Target, a SnoaL-like domain-containing protein: MNDNDLLLNLNDRRFVMVSSTASAVDPDGPTEFTYRESDGIIWGDYTGDTVVHGRFVGTRDGDRLEITYVHLLKNGERAGGQGGSRIETLPDGRLRLVEEFQFAGDDTPHVSVCAEVTGI

Starting binder, a nanobody: QVQLQESGGGLVQAGGSLRLSCAASGSTSDIRLTGWYRQAPGKEREFVAGIYKGGGTSYADSVKGRFTISRDNDTVYLQMNSLKPEDTAVYYCAAYVLDRANGDTIKIYWGQGTQVTVSS

Co-folded model of the target and the binder:
């Protein structure tokens, strides 16, 4: 493990979805994500917009994430998929995630943007 | 803003080939993905192929092995080989654009469409 790996770590970081080609973002209840990380393994959960509860697991290699996810929607349907994210560092030190993904069984690409939430 | 100009459509017999081009102009550095969708009469628009900013590609199952997407600077190409009558559609170029200066919104910009007709 080198110092560069320790500088970028997602453990206990929180993100909110800002925009997505897959769905409209409800500004009063956007999807929020809580990330955990240990030794390049990432996992966490999310809720908001139409998602009652979601879980994800994957890996981080530098500024790239590979994630598999599943969630329950408010209409009772379940969905899941996989994709990747690119981590970008903003001038103020907060992170932005640019997620590129496809839903399971569908080759249509989607892009979502998530921004880190600070306030603790 | 991004503008997309398609070309290369036309009439071809089954088994033939066509090459579509999509030239992008404007804020092209903000493009995360450029792709092709198609819409046949009476059907919904469907994803065909896409190429991500990082070079990764995705294809609909119906075109894998026959269509190849590639990029040269701001122009994306779709090489369509072994064409079938069911490939007949209007083909639309689409660009997924991240607006970093306006709230990190992600939007899809569309070209005007180019007709591909495959005769028996």
């Amino acid at each position: 493990m080198n110092d560069n790996d320790l500088l970028l770590n997602l453990n206990d970081r929180r993100f909110v979805m800002v925009s997505s080609t897959a769905s409209a973002v409800d500004p009063d209840g956007p999807t929020e994500f809580t990330y955990r990380e240990s030794d390049g393994i990432i996992w966490g959960d999310y809720t908001g917009d139409t998602v009652v509860h979601g879980r994800f697991v994957g890996t981080r290699d530098g500024d790239r994430l590979e994630i598999t996810y599943v969630h329950l929607l408010k209409n009772g349907e379940r969905a899941g998929g996989q994709g990747g994210s690119r981590i970008e560092t903003l001038p103020d030190g907060r992170l932005r995630l640019v997620e590129e993904f496809q839903f399971a069984g569908d080759d249509t690409p989607h892009v979502s943007v998530c921004a880190e939430v600070t306030g603790i | 803003q991004v503008q997309l100009q398609e070309s290369g459509g036309g009439l071809v017999q089954a088994g033939g080939s066509l090459r579509l081009s999509c030239a992008a102009s404007g804020s092209t550095s903000d493009i995360r993905l450029t792709g092709w969708y198609r819409q046949a009469p009476g059907k919904e628009r469907e994803f065909v192929a896409g190429i991500y900013k990082g070079g990764g590609t995705s294809y609909a199952d119906s075109v894998k092995g026959r269509f190849t997407i590639s990029r040269d600077n701001d122009t994306v190409y779709l090489q369509m080989n072994s064409l079938k009558p069911e490939d007949t559609a209007v083909y639309y170029c689409a660009a997924y654009v991240l607006d970093r200066a306006n709230g990190d919104t992600i939007k899809i910009y569309w070209g005007q469409g180019t007709q591909v007709t495959v005769s028996s």

The site spans several target strands and their adjoining loops. Target Val98, Pro109, Val111 and Val113 offer nonpolar surface, while Glu88, Arg96, Glu100 and Asp107 supply charges. The nanobody meets this face with its three CDR loops and part of its framework.

Both chains are numbered sequentially, so nanobody positions follow no antibody scheme. All structures and outcomes here come from computation, not from experiment.

## Mutant 1: CDR1 and CDR3

What happens when p.Arg32Leu/p.Asp104Gly removes two charges from the binder?

Prediction: Computed binding goes up, and this becomes the best design so far. Binder Arg32 and Asp104 give up salt bridges to target Glu100 and Arg96, respectively. Leu32 keeps the contact with target Val98 and adds Val111, while Gly104 only grazes the surface. Leucine plausibly suits these valines, but neither substitution is tested alone.

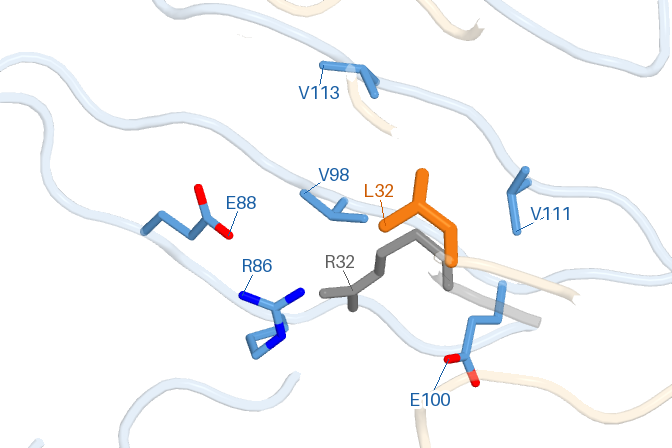
The p.Arg32Leu substitution, with the old side chain gray, the new one orange, and target residues including Val98, Glu100 and Val111 blue. Only one of the repeated predictions is pictured each time, with dashes for its possible hydrogen bonds; the text counts only contacts that most of the models share.

## Mutant 2: CDR3

Does an aromatic ring, introduced by p.Thr105Phe, make a difference?

Prediction: Computed binding is essentially unchanged, so threonine stays. Binder Thr105 skims target Val18 and Ser19. Phenylalanine rests against Ser19, a small polar residue that probably offers a ring little.

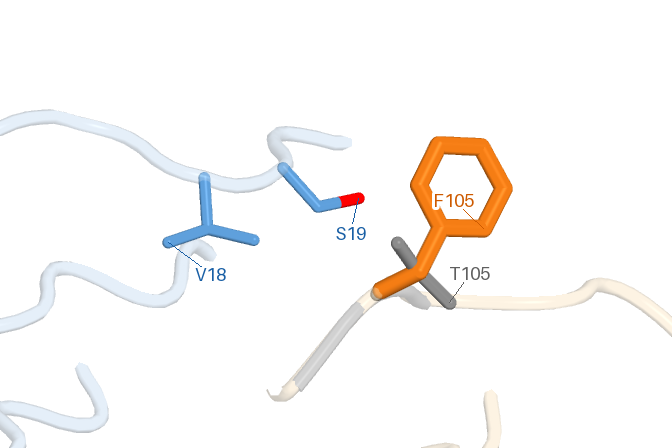
Binder p.Thr105Phe beside target Val18 and Ser19.

## Mutant 3: CDR2 and CDR3

How does p.Tyr52Phe/p.Arg100Tyr fare?

Prediction: It is a poorer predicted binder and is dropped. Binder Phe52 preserves the ring's packing but loses hydrogen bonds to target Gln102 and the backbone of Phe101 and His110. Binder Tyr100 packs and hydrogen-bonds with target Arg96, replacing arginine's salt bridge to target Glu88. Either loss could matter.

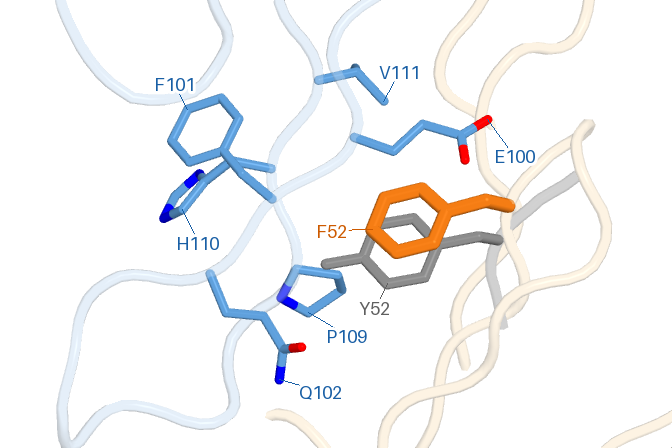
Binder p.Tyr52Phe with target Phe101, Gln102 and His110.

## Mutant 4: CDR1 and CDR2

What follows from two glycines, p.Leu32Gly/p.Ser58Gly?

Prediction: The mutant scores far below the best design so far. Binder Leu32 can no longer cover target Val98 and Val111, and Ser58 loses the hydroxyl that bonds to the target's Asp107 backbone. The mutant cannot be placed reliably on the target, so its new contacts are unknown.

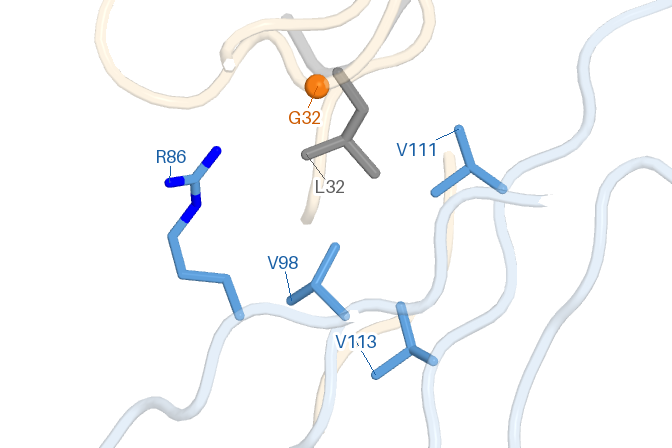
Binder p.Leu32Gly with target Val98, Val111 and Val113.

## Mutant 5: CDR2

Binder position 52 lies against target Glu100, so what does p.Tyr52Lys do?

Prediction: Computed binding falls sharply. Lysine forms a salt bridge with that glutamate, but gives up tyrosine's hydrogen bonds and its contact with target Pro109 and Val111. Binder Leu32 and Leu33 also lose Val111. An ion pair seems a poor exchange for this nonpolar cluster.

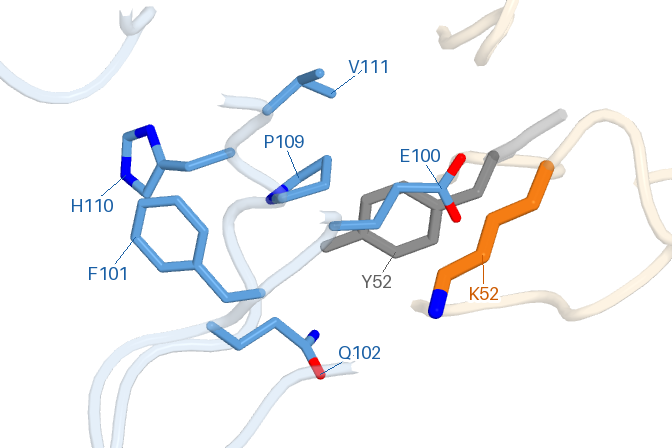
Binder p.Tyr52Lys with target Glu100, Pro109 and Val111.

## Mutant 6: CDR2

Where does p.Tyr52Phe/p.Gly56Arg land?

Prediction: It scores above the best design so far, and both substitutions are kept. Binder Phe52 sheds tyrosine's hydrogen bonds but still lies against target Glu100, Pro109 and Val111. Binder Arg56 hydrogen-bonds to the target's Glu100 backbone, where glycine has no lasting contact. The hydroxyl appears dispensable, though the gain belongs to the pair.

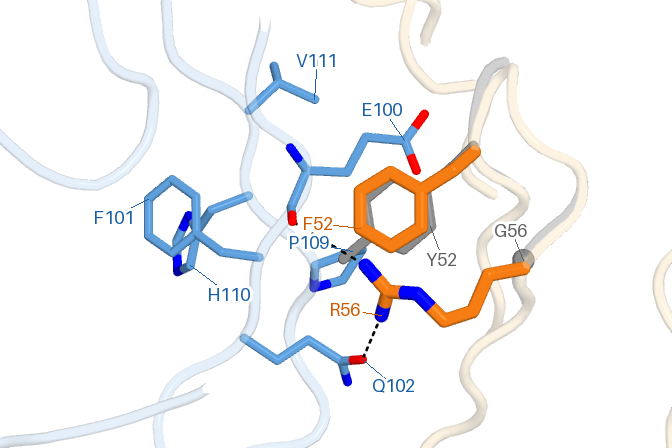
Binder p.Tyr52Phe/p.Gly56Arg with target Glu100, Pro109 and Val111.

## Mutant 7: CDR2 and CDR3

What if two positive residues turn aromatic, as in p.Lys53Trp/p.Arg100Tyr?

Prediction: Computed binding goes down. Binder Lys53 only brushes target Glu100, whereas tryptophan leans on it and on target Arg86. Binder Tyr100 contacts target Arg96 and hydrogen-bonds to Glu88, but the salt bridge is gone, as is binder Gly54's backbone bond to target Glu100. These losses may outweigh the added packing.

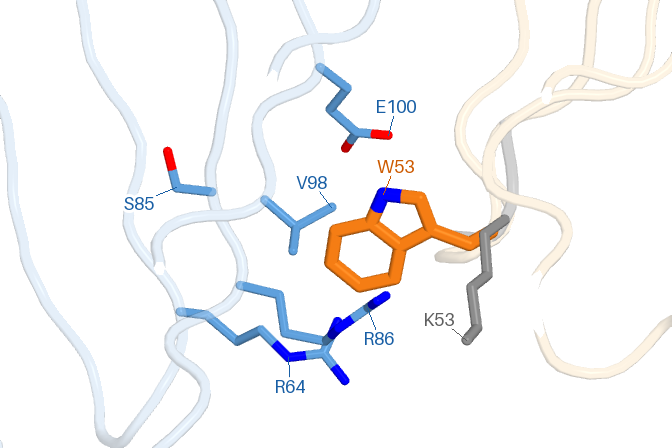
Binder p.Lys53Trp near target Arg86 and Glu100.

## Mutant 8: CDR2

Does p.Gly54Tyr/p.Arg56Asn shift the balance?

Prediction: It scores about level with the best design so far and is not adopted. Both binder positions lose their hydrogen bonds to target Glu100, while Tyr54 settles against target Arg86. The new packing may offset the lost bonds.

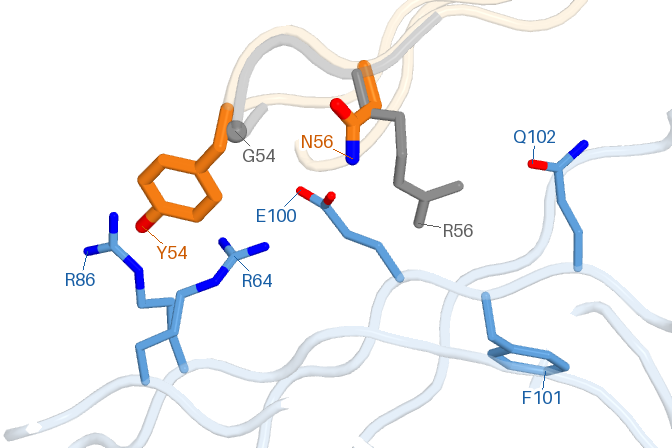
Binder p.Gly54Tyr/p.Arg56Asn with target Arg86 and Glu100.

## Mutant 9: CDR3

What does a large ring do in p.Arg100Trp?

Prediction: The result is a poorer predicted binder. Binder Arg100 pairs with target Glu88 but sits close to the like charge of target Arg96. Tryptophan removes that repulsion and lies against Arg96, which apparently does not repay the lost salt bridge.

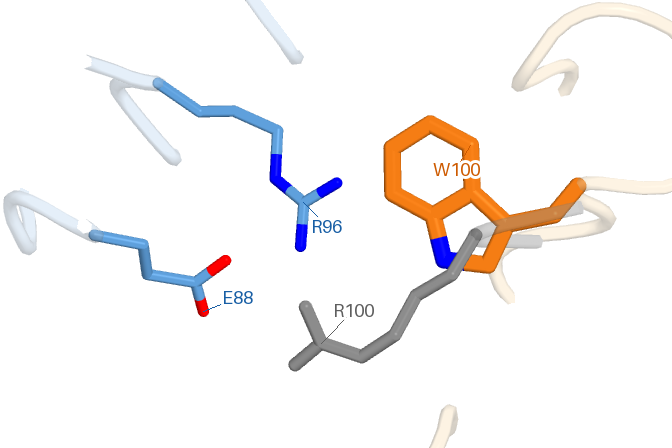
Binder p.Arg100Trp with target Glu88 and Arg96.

## Mutant 10: CDR3

How does p.Arg100Tyr behave on its own?

Prediction: Computed binding drops steeply. Tyrosine touches target Arg96, with nothing replacing the salt bridge to target Glu88. Mutant 7 has the same parent and suffers less, suggesting that its Trp53 partly compensates.

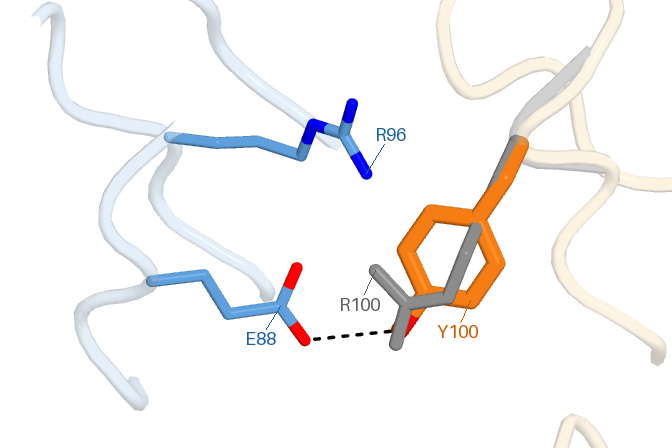
Binder p.Arg100Tyr with target Glu88 and Arg96.

## Mutant 11: CDR3

What about a neutral, polar side chain, p.Arg100Gln?

Prediction: This scores below the best design so far, and arginine stays. Glutamine hydrogen-bonds to target Arg96 but cannot form an ion pair with target Glu88. The positive charge therefore seems valuable here.

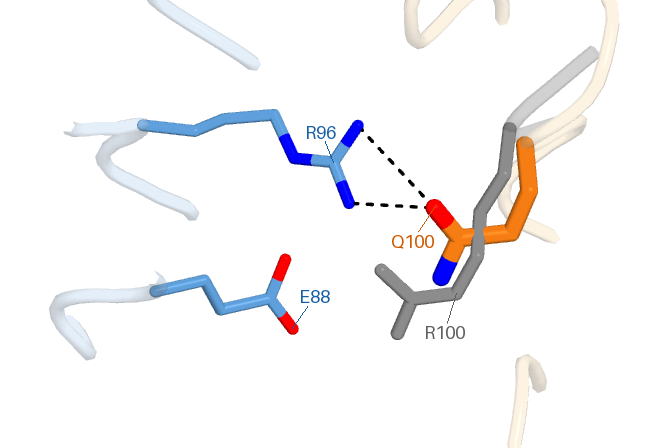
Binder p.Arg100Gln with target Glu88 and Arg96.

## Mutant 12: CDR2

What comes of adding a small side chain with p.Gly54Ser?

Prediction: It is a better predicted binder and becomes the best design so far. Binder Ser54 keeps the backbone hydrogen bond to target Glu100 and adds its hydroxyl as a donor. The backbone of binder Lys53 now bonds to that glutamate too. This fuller network around the carboxylate probably explains the gain.

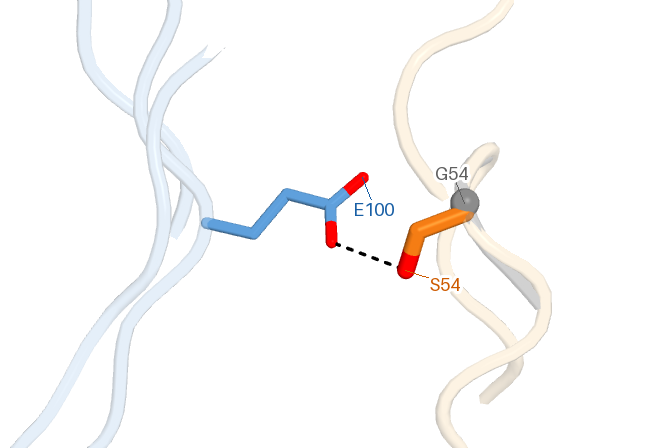
Binder p.Gly54Ser beside target Glu100.

## Mutant 13: CDR2 and CDR3

Which way does p.Phe52His/p.Arg100Trp move the design?

Prediction: Computed binding goes far down. The more polar His52 of the binder keeps contact with target Glu100 but lets go of Pro109 and Val111. Binder Trp100 exchanges the salt bridge to target Glu88 for contact with Arg96. Tryptophan is unfavorable alone in mutant 9, and histidine may add to the cost.

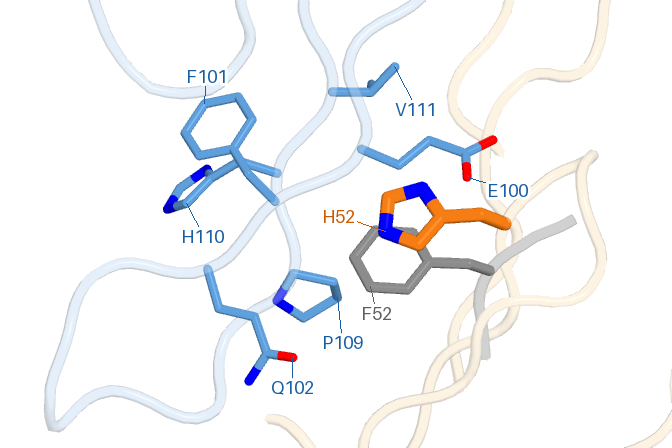
Binder p.Phe52His with target Glu100, Pro109 and Val111.

## Mutant 14: CDR2 and CDR3

With binder Ser54 in place, how does p.Lys53Trp/p.Arg100Tyr fare?

Prediction: It roughly ties with the best design so far and is not kept. Binder Trp53 lies against target Arg64 and Arg86 and hydrogen-bonds to Glu100, although the backbone bonds from binder positions 53 and 54 disappear. Binder Tyr100 replaces the salt bridge with a hydrogen bond to target Glu88 and packing against Glu88 and Arg96. These broader contacts may be why the pair costs less than in mutant 7.

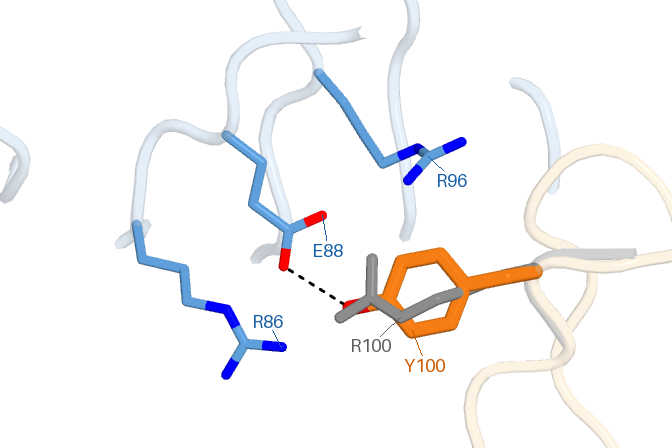
Binder p.Arg100Tyr with target Arg86, Glu88 and Arg96.

## Mutant 15: CDR2 and CDR3

What do an acid and a proline, p.Tyr59Glu/p.Gly104Pro, bring?

Prediction: Computed binding holds about steady, and neither is carried forward. Binder position 59 hardly reaches target Asp107 with either side chain. Binder Pro104 turns a glancing contact with target Arg96 into a firmer one. Both positions look peripheral.

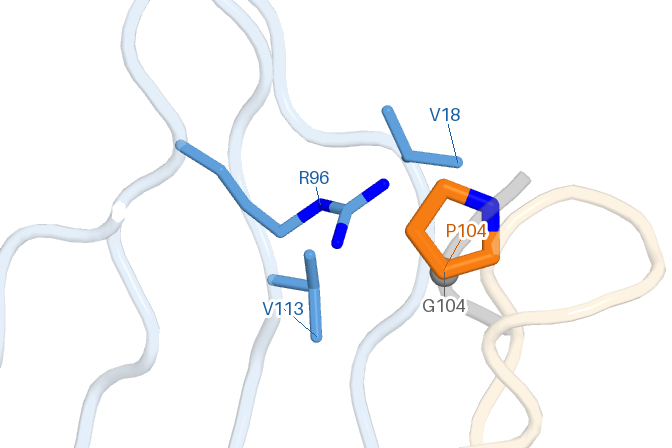
Binder p.Gly104Pro near target Val18, Arg96 and Val113.

## Mutant 16: CDR2

What is the effect of adding opposite charges with p.Phe52Lys/p.Ser58Glu?

Prediction: The mutant is a much poorer predicted binder. Binder Lys52 pairs with target Glu100 but abandons Pro109 and Val111, and binder Leu32 and Leu33 lose their valine contacts, echoing mutant 5. Binder Glu58 lacks serine's hydrogen bonds to target Gln102 and the Asp107 backbone, which may also hurt.

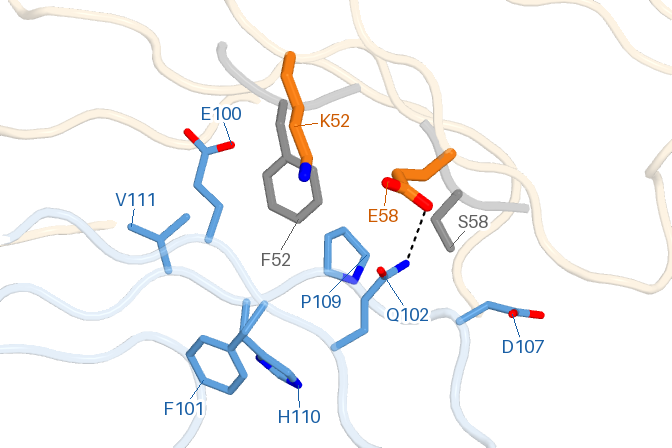
Binder p.Phe52Lys/p.Ser58Glu with target Glu100, Gln102, Asp107 and Val111.

## What does this target want?

The best design overall is mutant 12, carrying p.Arg32Leu/p.Tyr52Phe/p.Gly54Ser/p.Gly56Arg/p.Asp104Gly. It scores far above the start, with a confidently predicted interface.

Its sequence: QVQLQESGGGLVQAGGSLRLSCAASGSTSDILLTGWYRQAPGKEREFVAGIFKSGRTSYADSVKGRFTISRDNDTVYLQMNSLKPEDTAVYYCAAYVLDRANGGTIKIYWGQGTQVTVSS

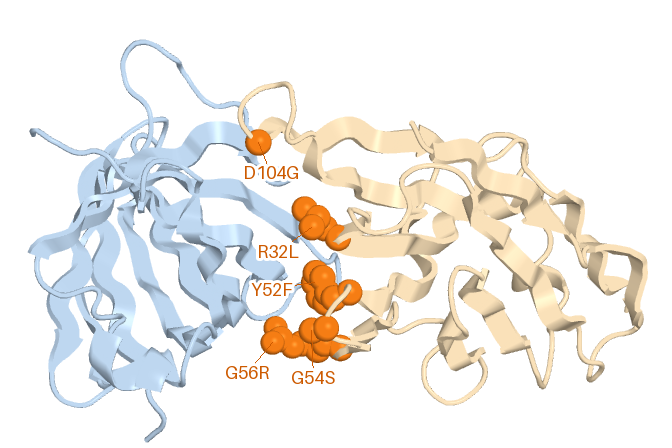
The whole final complex, with the target pale blue, the binder pale orange, and side chains that differ from the start as orange spheres.

The predictions favor a nonpolar center, with binder Leu32, Leu33 and a phenyl ring at 52 covering target Val98, Pro109 and Val111. Binder Phe47 and Ile106 extend this packing, though neither is varied.

Around that center, they favor matched polar partners. Binder Ser54 and the neighboring backbone hold target Glu100, Ser58 bonds to target Gln102 and Asp107, and Arg100 pairs with target Glu88. In the final model, binder Arg56 forms a salt bridge with target Glu66.

They disfavor lysine at binder position 52, stripping positions 32 and 58 to glycine together, and replacing Arg100 without compensating contacts elsewhere. The substitutions tried at binder positions 59 and 105 bring no evident predicted benefit.